Biochemist: This site on the plasmid stabilization protein mixes greasy and aromatic side chains with charged and polar ones, spread over helices, strands and loops. How does an antibody Fv cover the oily parts while giving the polar groups a fair exchange for the water they lose?

The target sequence is: MTRARFTREARAEFLAQTAYYETLRKGLGARFRAEIEQAAQLAATFPLHGRPGPASTRSRLVADFPFKLVYAQADFGILIHAVAGDHQLPEYWLGRVRRNGT

The starting Fv is: VH: QVQLVQSGAEVKKPGSSVKVSCKASGYTFTSFAYSWVRQAPGQGLEWMGRIIPRFDIANYAQKFQGRVTITADKSTSTAYMELSSLRSEDTAVYYCARAIPRGNGRYIPDYWGQGTTVTVSS VL: QSVLTQPPSASGTPGQRVTISCSGSSSIFADLEINWYQQLPGTAPKLLIYDNNKRPRGVPDRFSGSKSGTSASLAISGLQSEDEADYYCAAGIISEHIDVFGGGIKLTVL

Predicted complex (target, then binder):
């Protein structure tokens, strides 16, 4: 059984987005958390099903929310580098992945 | 191809209402929020409000609270802005813009409609 | 009651580097993420810079953004005649669930 872990930066994004959704509507943050946890579990179970991205990352959409998990494989399972909006702006999280490379 | 096409120009009398439409195509409508921004002749951009169609949640600038209603129809991929009790100072170009949900409550308008001229005169 | 303040105009000559400013109160400005928009005459605004200093695809690297203290700047290097436009800074006020624009700067290329 593989595990999903969040980097410090990805966990901060997750917690902040959850809190923000709760300010918009009671219970919406809780729904977001549940969908993030589901997406993380699916990504850990089926890491190669995610859409390929730069720096050997993959991404998996979060159901019902306009977000994706950006992750890479690790020896314990997957490491989630970002909880990113599903949009077409440049990948702001690349520096997080590359800080161990170059 | 991403498109936002707004309804045509309107001429209105004081005290009436106007409803401007903004039809999206070429992408998933509910993946974005939609902001409405107006610009009076010779003036700057003025943010009016935003709808998050996925959750049917709208927020308004305080200046327009009570006069503006922003809605979305997911089945037609269309956002609407209705401004009531029109005055001459409401004469402006009204823009819709799709807004990327950047995270932590930040939205970035990355693509704008062509604008809709609303003229309020007697 | 503008949260973001911009001077009304700026000018430069072709080939110069110009800097366009945006400022706000010290109580909230540090927490803002500043976006920049270009509006050519008679057209809708176009996103130039997001999150203080990031460029979307298709925006030339002669446009750059920075933020420090209570001020943010848009710099345009290698100024061209087609850069003559209005420039707006913008930010979200997260606690109020709203966005705001600066008053805009008219850039004239001489």
């Amino acid at each position: 059984m593989t595990r999903a872990r969040f980097t410090r930066e990805a966990r901060a994004e997750f917690l902040a987005q959850t809190a923000y959704y709760e300010t918009l509507r009671k219970g919406l943050g809780a729904r977001f958390r549940a969908e993030i946890e589901q997406a993380a579990q699916l990504a850990a179970t089926f890491p190669l099903h995610g859409r390929p991205g730069p720096a050997s990352t993959r991404s998996r959409l979060v159901a019902d929310f306009p977000f994706k998990l950006v992750y890479a494989q690790a020896d314990f399972g997957i490491l989630i580098h970002a909880v990113a909006g599903d949009h077409q702006l440049p990948e702001y999280w690349l520096g997080r992945v590359r800080r161990n490379g170059t | 191809q991403v498109q936002l096409v707004q309804s045509g120009a309107e001429v209105k009398k004081p005290g009436s209402s106007v409803k401007v439409s903004c039809k999206a195509s070429g992408y998933t409508f509910t993946s974005f929020a939609y902001s409405w921004v107006r610009q009076a002749p010779g003036q700057g951009l003025e943010w009016m409000g935003r709808i998050i169609p996925r959750f049917d949640i709208a927020n308004y600038a305080q200046k327009f609270q009570g006069r503006v209603t922003i809605t979305a129809d997911k089945s037609t991929s269309t956002a609407y802005m209705e401004l009531s009790s029109l005055r001459s100072e409401d004469t402006a170009v009204y823009y819709c813009a799709r807004a990327i949900p950047r995270g932590n409550g930040r939205y970035i308008p990355d693509y704008w409609g062509q604008g809709t001229t609303v003229t309020v005169s007697s | 009651q503008s949260v973001l303040t911009q001077p009304p105009s700026a000018s430069g000559t072709p080939g110069q580097r110009v800097t366009i400013s945006c400022s706000g109160s010290s109580s909230i400005f540090a927490d803002l993420e500043i976006n920049w928009y270009q509006q050519l005459p008679g057209t809708a605004p176009k996103l130039l810079i997001y999150d203080n200093n990031k460029r979307p695809r298709g925006v030339p690297d002669r446009f750059s953004g920075s933020k420090s203290g209570t001020s943010a700047s848009l710099a345009i290097s290698g100024l061209q005649s087609e850069d003559e436009a209005d420039y707006y800074c913008a930010a979200g006020i997260i606690s109020e669930h709203i966005d705001v624009f600066g008053g805009g700067i008219k850039l004239t290329v001489l």

Structural biologist: That depends on both the shape and the chemistry of each side chain. The structures and the changes in binding discussed here all come from computation, not measurement. Antibody residues carry a VH or VL label, and unlabelled residues belong to the target. Numbering runs sequentially along each chain rather than by an antibody scheme. Each candidate is built on the best design so far, the baseline, and compared with it.

Biochemist: What does VH I100->L do in CDR-H3?

Structural biologist: It is computed to be neutral, so the baseline stays. Isoleucine rests against H87 and L89 in a target loop, whereas leucine keeps only H87. Elsewhere, VH R54 loses its hydrogen bond to the D64 backbone. Neither loss seems to cost much.

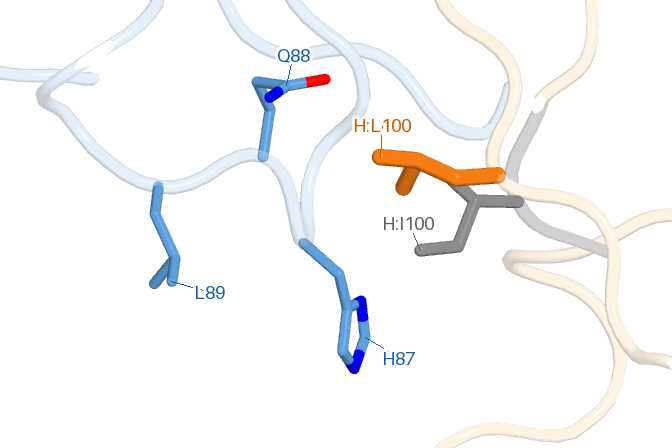
VH I100->L is shown near H87, Q88 and L89, with the old side chain gray, the new one orange and target residues blue. Each close-up shows one of several predicted models, with close polar atoms joined by dashes; the text follows the consensus of the predictions, so the two can differ.

Biochemist: How about VH R54->V + VH I57->Y, both in CDR-H2?

Structural biologist: That pair is computed to be strongly unfavorable. In the baseline, the arginine forms a salt bridge with D64 and hydrogen-bonds to its backbone, while the isoleucine lies against L24 and R25. The candidate cannot be placed reliably on the target. Lost charge pairing or the bulkier ring could be responsible, but their effects cannot be separated.

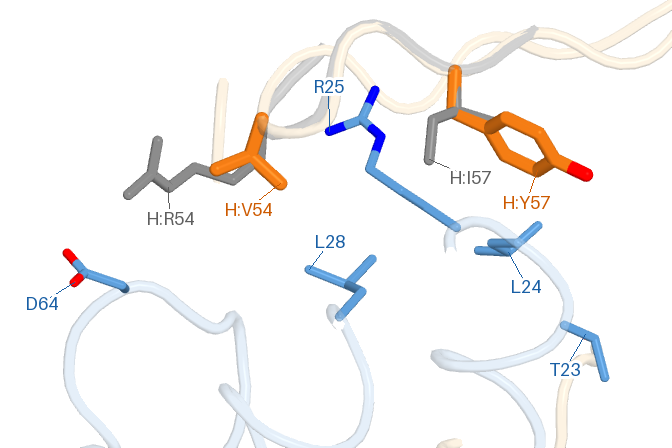
VH R54->V + VH I57->Y is laid onto the earlier design's pose, beside L24, R25 and D64.

Biochemist: And VL P56->F in CDR-L2?

Structural biologist: Predicted binding is essentially unchanged. Proline only grazes L89 and P90, and phenylalanine makes fuller contact with L89. The added hydrophobic contact brings no evident gain, so proline stays.

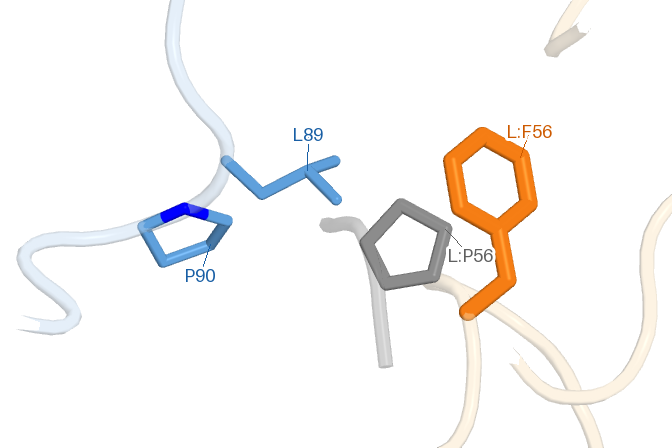
VL P56->F appears beside L89 and P90.

Biochemist: What happens with VH G105->D in CDR-H3?

Structural biologist: It is computed to be highly unfavorable. Glycine sits at the edge of Q17 and Y20 on a target helix, and with aspartate no dependable bound arrangement emerges. I infer that a charged side chain is hard to accommodate so near the helix.

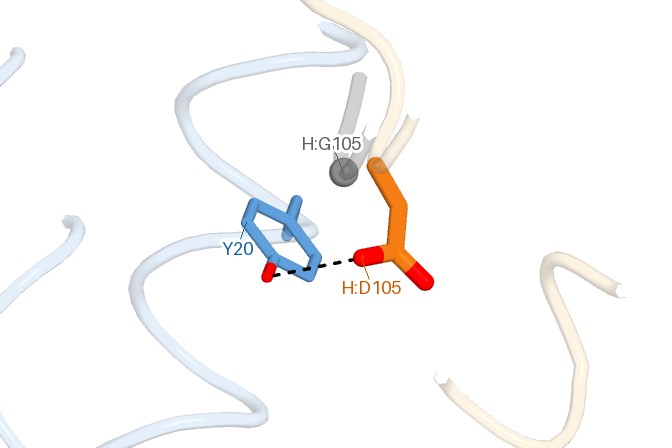
VH G105->D is drawn with Y20.

Biochemist: In the same loop, what about VH G103->Q?

Structural biologist: This mutation is computed to be favorable and enters the baseline. Glycine scarcely reaches Q17 and F67, but glutamine lies against E13 and Y92 and hydrogen-bonds to Q88 and Y92. Its length and amide probably let it reach polar partners across unused space. Nearby, VH R102 gains contact with Q88 and the VH G105 backbone bonds to Q17, although VH R54 loses its bond to the D64 backbone.

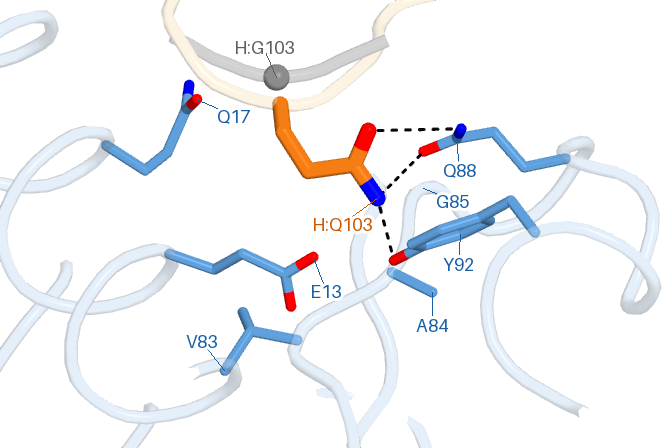
VH G103->Q is shown among target residues including E13, Q17, Q88 and Y92.

Biochemist: With that glutamine in place, how does VH G105->F + VH Y107->I fare?

Structural biologist: The combination is computed to be very unfavorable. Phenylalanine covers A16, Q17 and Y20, but the backbone hydrogen bonds from VH positions 104 and 105 to Q17 disappear. VH Y107, also in CDR-H3, packs against Y20 and hydrogen-bonds to it, whereas isoleucine hardly reaches it. VL I94 picks up contact with Y20, yet the new packing apparently fails to replace what is lost. Either mutation could contribute.

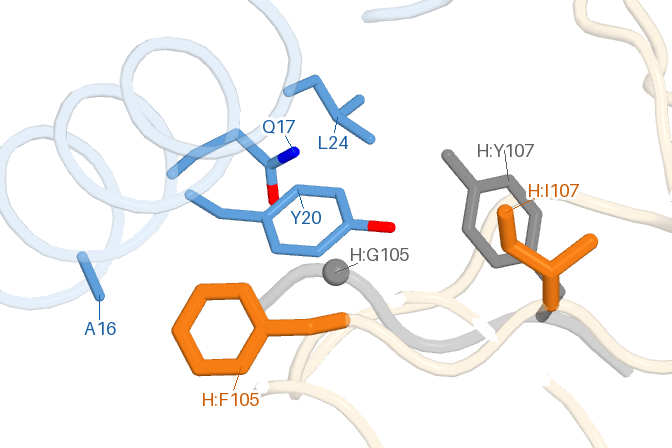
VH G105->F + VH Y107->I appears with A16, Q17, Y20 and L24.

Biochemist: What does VH F55->M do in CDR-H2?

Structural biologist: It is computed to be strongly unfavorable. Phenylalanine nestles among Y21, L28 and F65, with a backbone hydrogen bond to R25. Methionine keeps all of this except L28, and VH R54 even gains contacts with F65 and P66. This hydrophobic cluster seems to suit a broad, rigid ring better than a flexible chain.

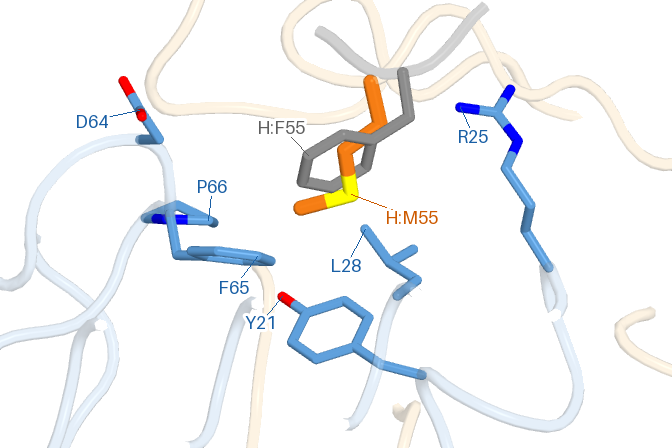
VH F55->M is shown with Y21, R25, L28 and F65.

Biochemist: And VH F55->V + VH Q103->Y?

Structural biologist: Together they are computed to be highly unfavorable, and the model gives no trustworthy placement. Valine may be too short to span Y21, L28 and F65, while tyrosine may not fit where glutamine bonds to Q88 and Y92. Neither explanation is tested separately.

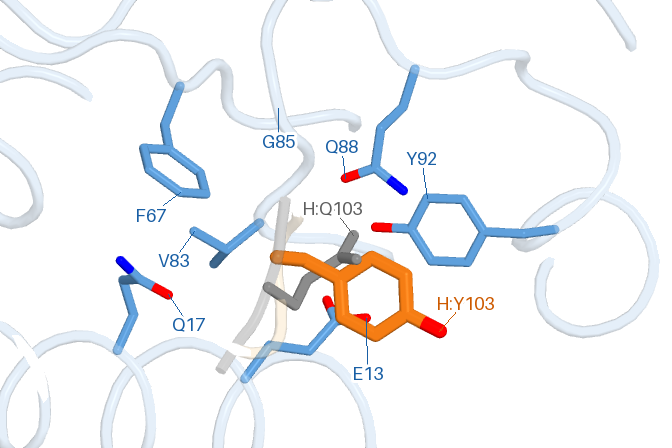
VH Q103->Y is overlaid on the earlier design's pose, near E13, Q88 and Y92.

Biochemist: What about VH G105->Y by itself?

Structural biologist: That is computed to be unfavorable. The ring lies across A16, Q17 and Y20, but glycine's backbone bond to Q17 is gone. Contacts shift farther away too: VH I52 gains L24, for example, while VH P101 loses P66 and VH R102 loses Q88. Taken with the aspartate and phenylalanine candidates, this suggests that a side chain here disturbs how the loop sits.

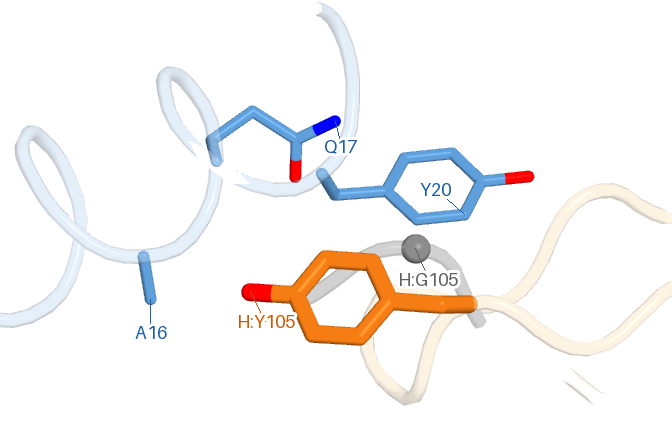
VH G105->Y is drawn beside A16, Q17 and Y20.

Biochemist: Over in CDR-L3, how does VL H97->Q compare?

Structural biologist: It comes out about neutral in the prediction, and histidine stays. Histidine touches Y20, T23 and L24 and hydrogen-bonds to T23. Glutamine gives up the packing but preserves the bond, which hints that the polar interaction matters more. Elsewhere, VL Y50 gains contact with P90 and VH Q103 loses its bond to Q88.

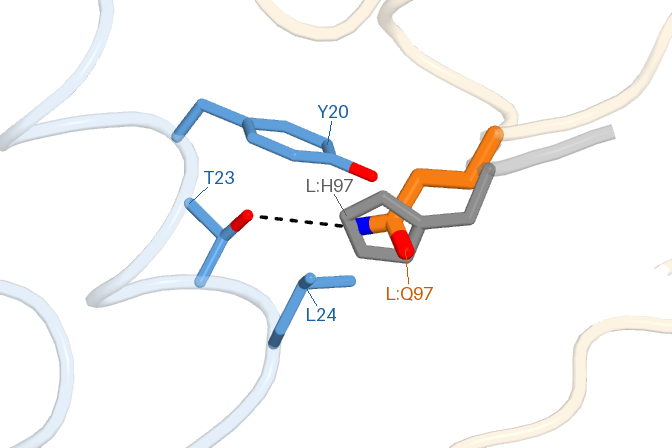
VL H97->Q appears with Y20, T23 and L24.

Biochemist: What comes of VH Y107->N + VL H97->F?

Structural biologist: This candidate is computed to be very unfavorable, with no reliable bound structure. Both original residues touch Y20. Asparagine lacks tyrosine's reach and aromatic surface, and phenylalanine's side chain cannot hydrogen-bond to T23, so either could undermine contact with this helix.

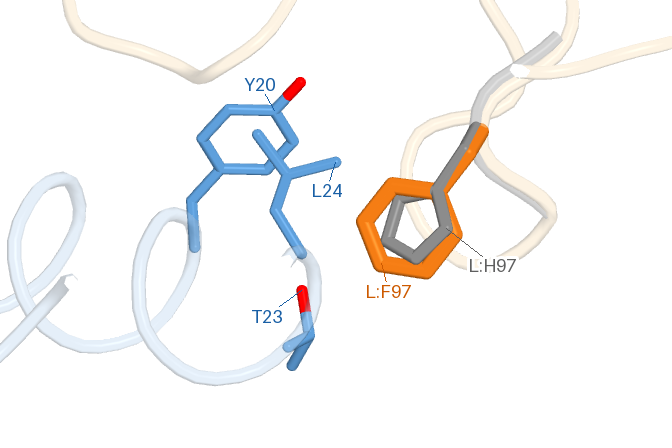
VL H97->F is placed on the earlier design's pose, beside Y20, T23 and L24.

Biochemist: How about VH R102->I + VL K54->Y, in CDR-H3 and CDR-L2?

Structural biologist: The pair is computed to be favorable, and both mutations are carried forward. Isoleucine keeps arginine's contact with Q88. Tyrosine settles against Y92, which lysine only brushes, although VH Q103 loses its hydrogen bond to Y92. Aromatic packing may help, as may having less charge to strip of water, but neither mutation can take the credit alone.

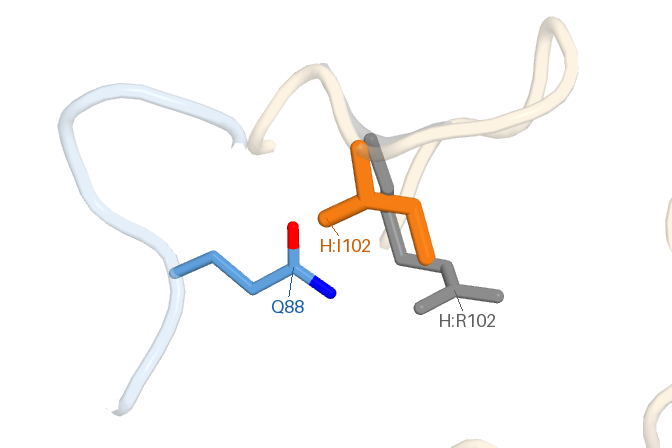
VH R102->I is shown next to Q88.

Biochemist: On that baseline, what does VH N104->Y do in CDR-H3?

Structural biologist: It is computed to be favorable, so it joins the baseline. Asparagine contributes a backbone hydrogen bond to Q17. Tyrosine retains it and lays its ring along A12, E13 and A16, while VL Y54 gains contact with P90. The small alanines probably leave a shallow surface that a ring can cover without displacing the loop.

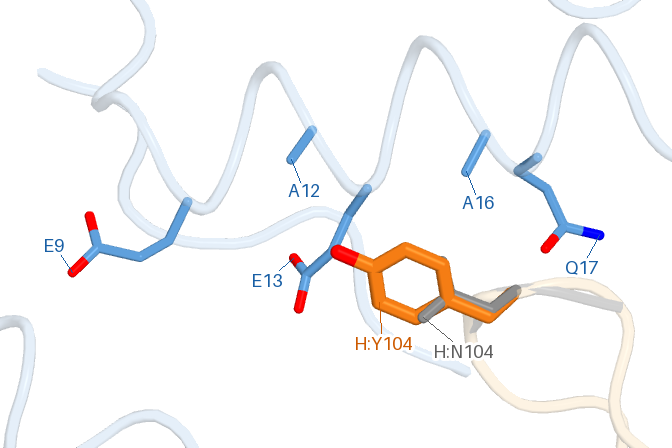
VH N104->Y appears alongside E9, A12, E13, A16 and Q17.

Biochemist: And VH F32->S in CDR-H1?

Structural biologist: The change is computed to be unfavorable. Phenylalanine leans on H87, which serine scarcely reaches. VH S31 gains a hydrogen bond to H87 and VH Q103 regains its bond to Y92, but VL Y50 loses its hold on L89 and P90. The ring may help position this target loop against both antibody chains.

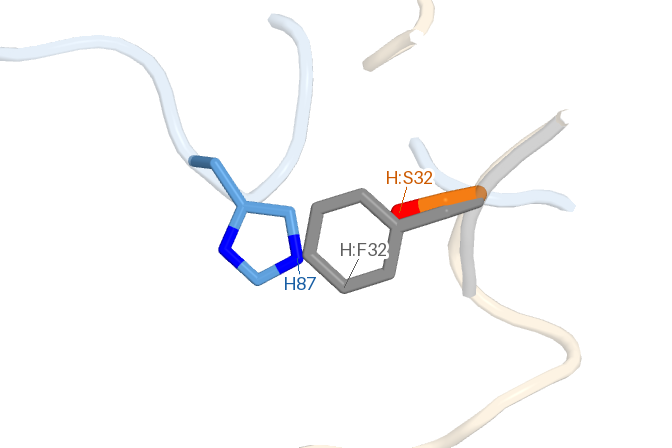
VH F32->S is drawn with H87.

Biochemist: What is the outcome for VL H97->L?

Structural biologist: It is computed to be strongly unfavorable, and its position on the target is uncertain. Leucine could in principle pack against T23 and L24 as histidine does, but its side chain cannot hydrogen-bond to T23. Since glutamine keeps that bond and is tolerated, I infer that this position needs a polar group.

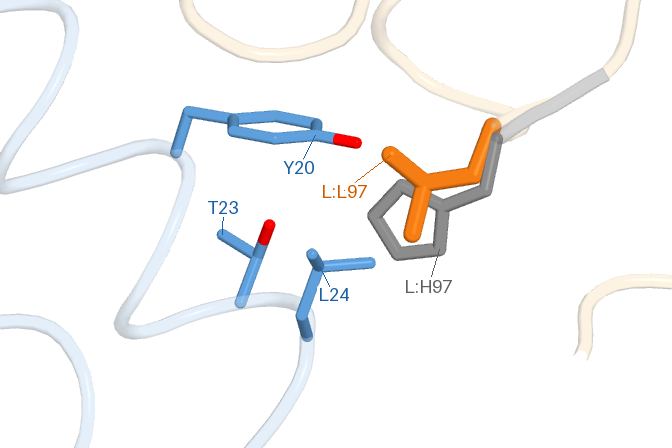
VL H97->L is superimposed on the earlier design's pose, near Y20, T23 and L24.

Biochemist: How does VL Y54->R fare?

Structural biologist: The computed effect is neutral, so tyrosine remains. Arginine keeps contact with Y92 and lets go of P90. Its flat guanidinium group can lie against a ring, which may explain the tolerance. Evidently this position need not be aromatic or uncharged.

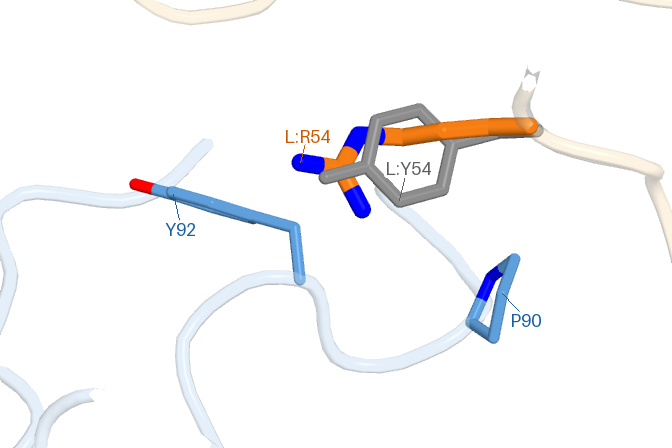
VL Y54->R is shown with P90 and Y92.

Biochemist: What about VH F55->E?

Structural biologist: Glutamate there is computed to be highly unfavorable, leaving no credible model of the complex. It would put a carboxylate where the ring meets Y21, L28 and F65. Burying a charge among those side chains is probably costly, on top of losing the ring's fit.

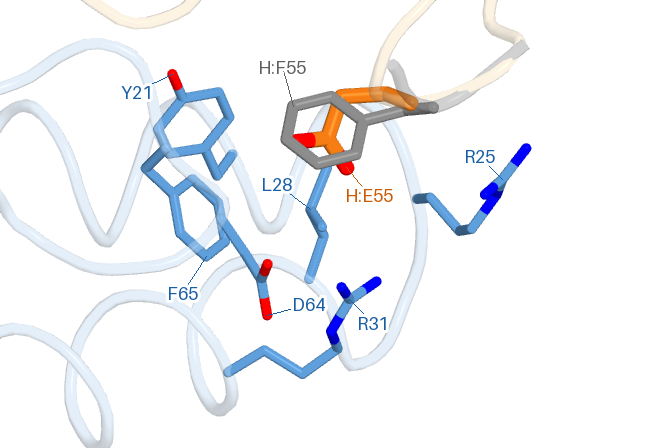
VH F55->E is laid onto the earlier design's pose, among Y21, R25, L28 and F65.

Biochemist: And VH R54->E + VL Y50->F?

Structural biologist: That combination is computed to be very unfavorable. Glutamate puts a negative charge near D64, where arginine offers a positive one. VL Y50, a framework residue, packs against L89 and P90 and hydrogen-bonds to the L89 backbone, while phenylalanine, lacking the hydroxyl, makes no lasting contact. VH I100 also loses H87, VH Y104 loses A12, and VH G105 loses its bond to Q17. Repulsion and the missing hydroxyl are both plausible causes.

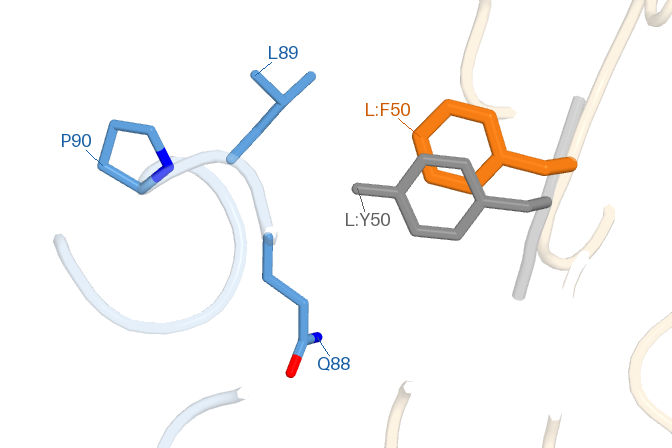
VL Y50->F appears beside Q88, L89 and P90.

Biochemist: Which design is best overall?

Structural biologist: The one carrying VH R102->I + VH G103->Q + VH N104->Y + VL K54->Y. It is computed to be far more favorable than the starting Fv, and its interface is predicted with confidence.

Its sequence is: VH: QVQLVQSGAEVKKPGSSVKVSCKASGYTFTSFAYSWVRQAPGQGLEWMGRIIPRFDIANYAQKFQGRVTITADKSTSTAYMELSSLRSEDTAVYYCARAIPIQYGRYIPDYWGQGTTVTVSS VL: QSVLTQPPSASGTPGQRVTISCSGSSSIFADLEINWYQQLPGTAPKLLIYDNNYRPRGVPDRFSGSKSGTSASLAISGLQSEDEADYYCAAGIISEHIDVFGGGIKLTVL

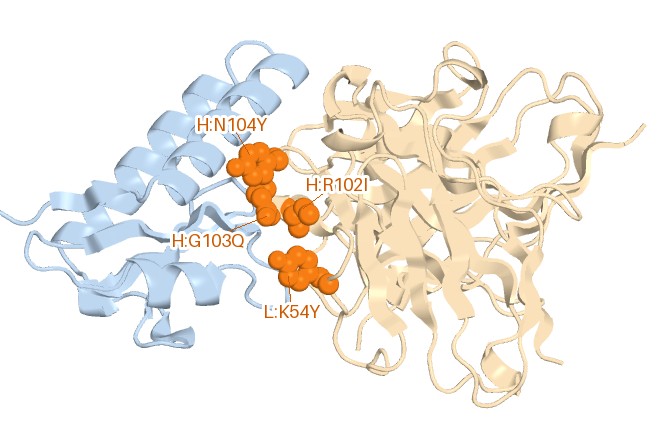
The whole final complex is shown with the target pale blue, the binder pale orange and the side chains that differ from the start as orange spheres.

Biochemist: So what does this target want from a binder?

Structural biologist: The predictions favor added packing that leaves the backbone bonds to Q17 intact. In CDR-H3, that means glutamine at VH 103 reaching Q88 and Y92, tyrosine at VH 104 covering the helix around A12 and A16, and glycine at VH 105. They also favor phenylalanine at VH 55 among Y21, L28 and F65, a ring at VH 32 against H87, and a hydrogen-bonding side chain at VL 97 for T23.

Arginine at VH 54 near D64, isoleucine at VH 57 against L24, and tyrosines at VH 107 and VL 50 look worth keeping, though that evidence comes from paired mutations. There is some latitude at VH 100, VL 54 and VL 56.

The predictions argue against acidic side chains in the hydrophobic cluster or beside D64, against shrinking the rings that carry the packing, and against trading the hydrogen bonds to Q17 or T23 for greasy surface.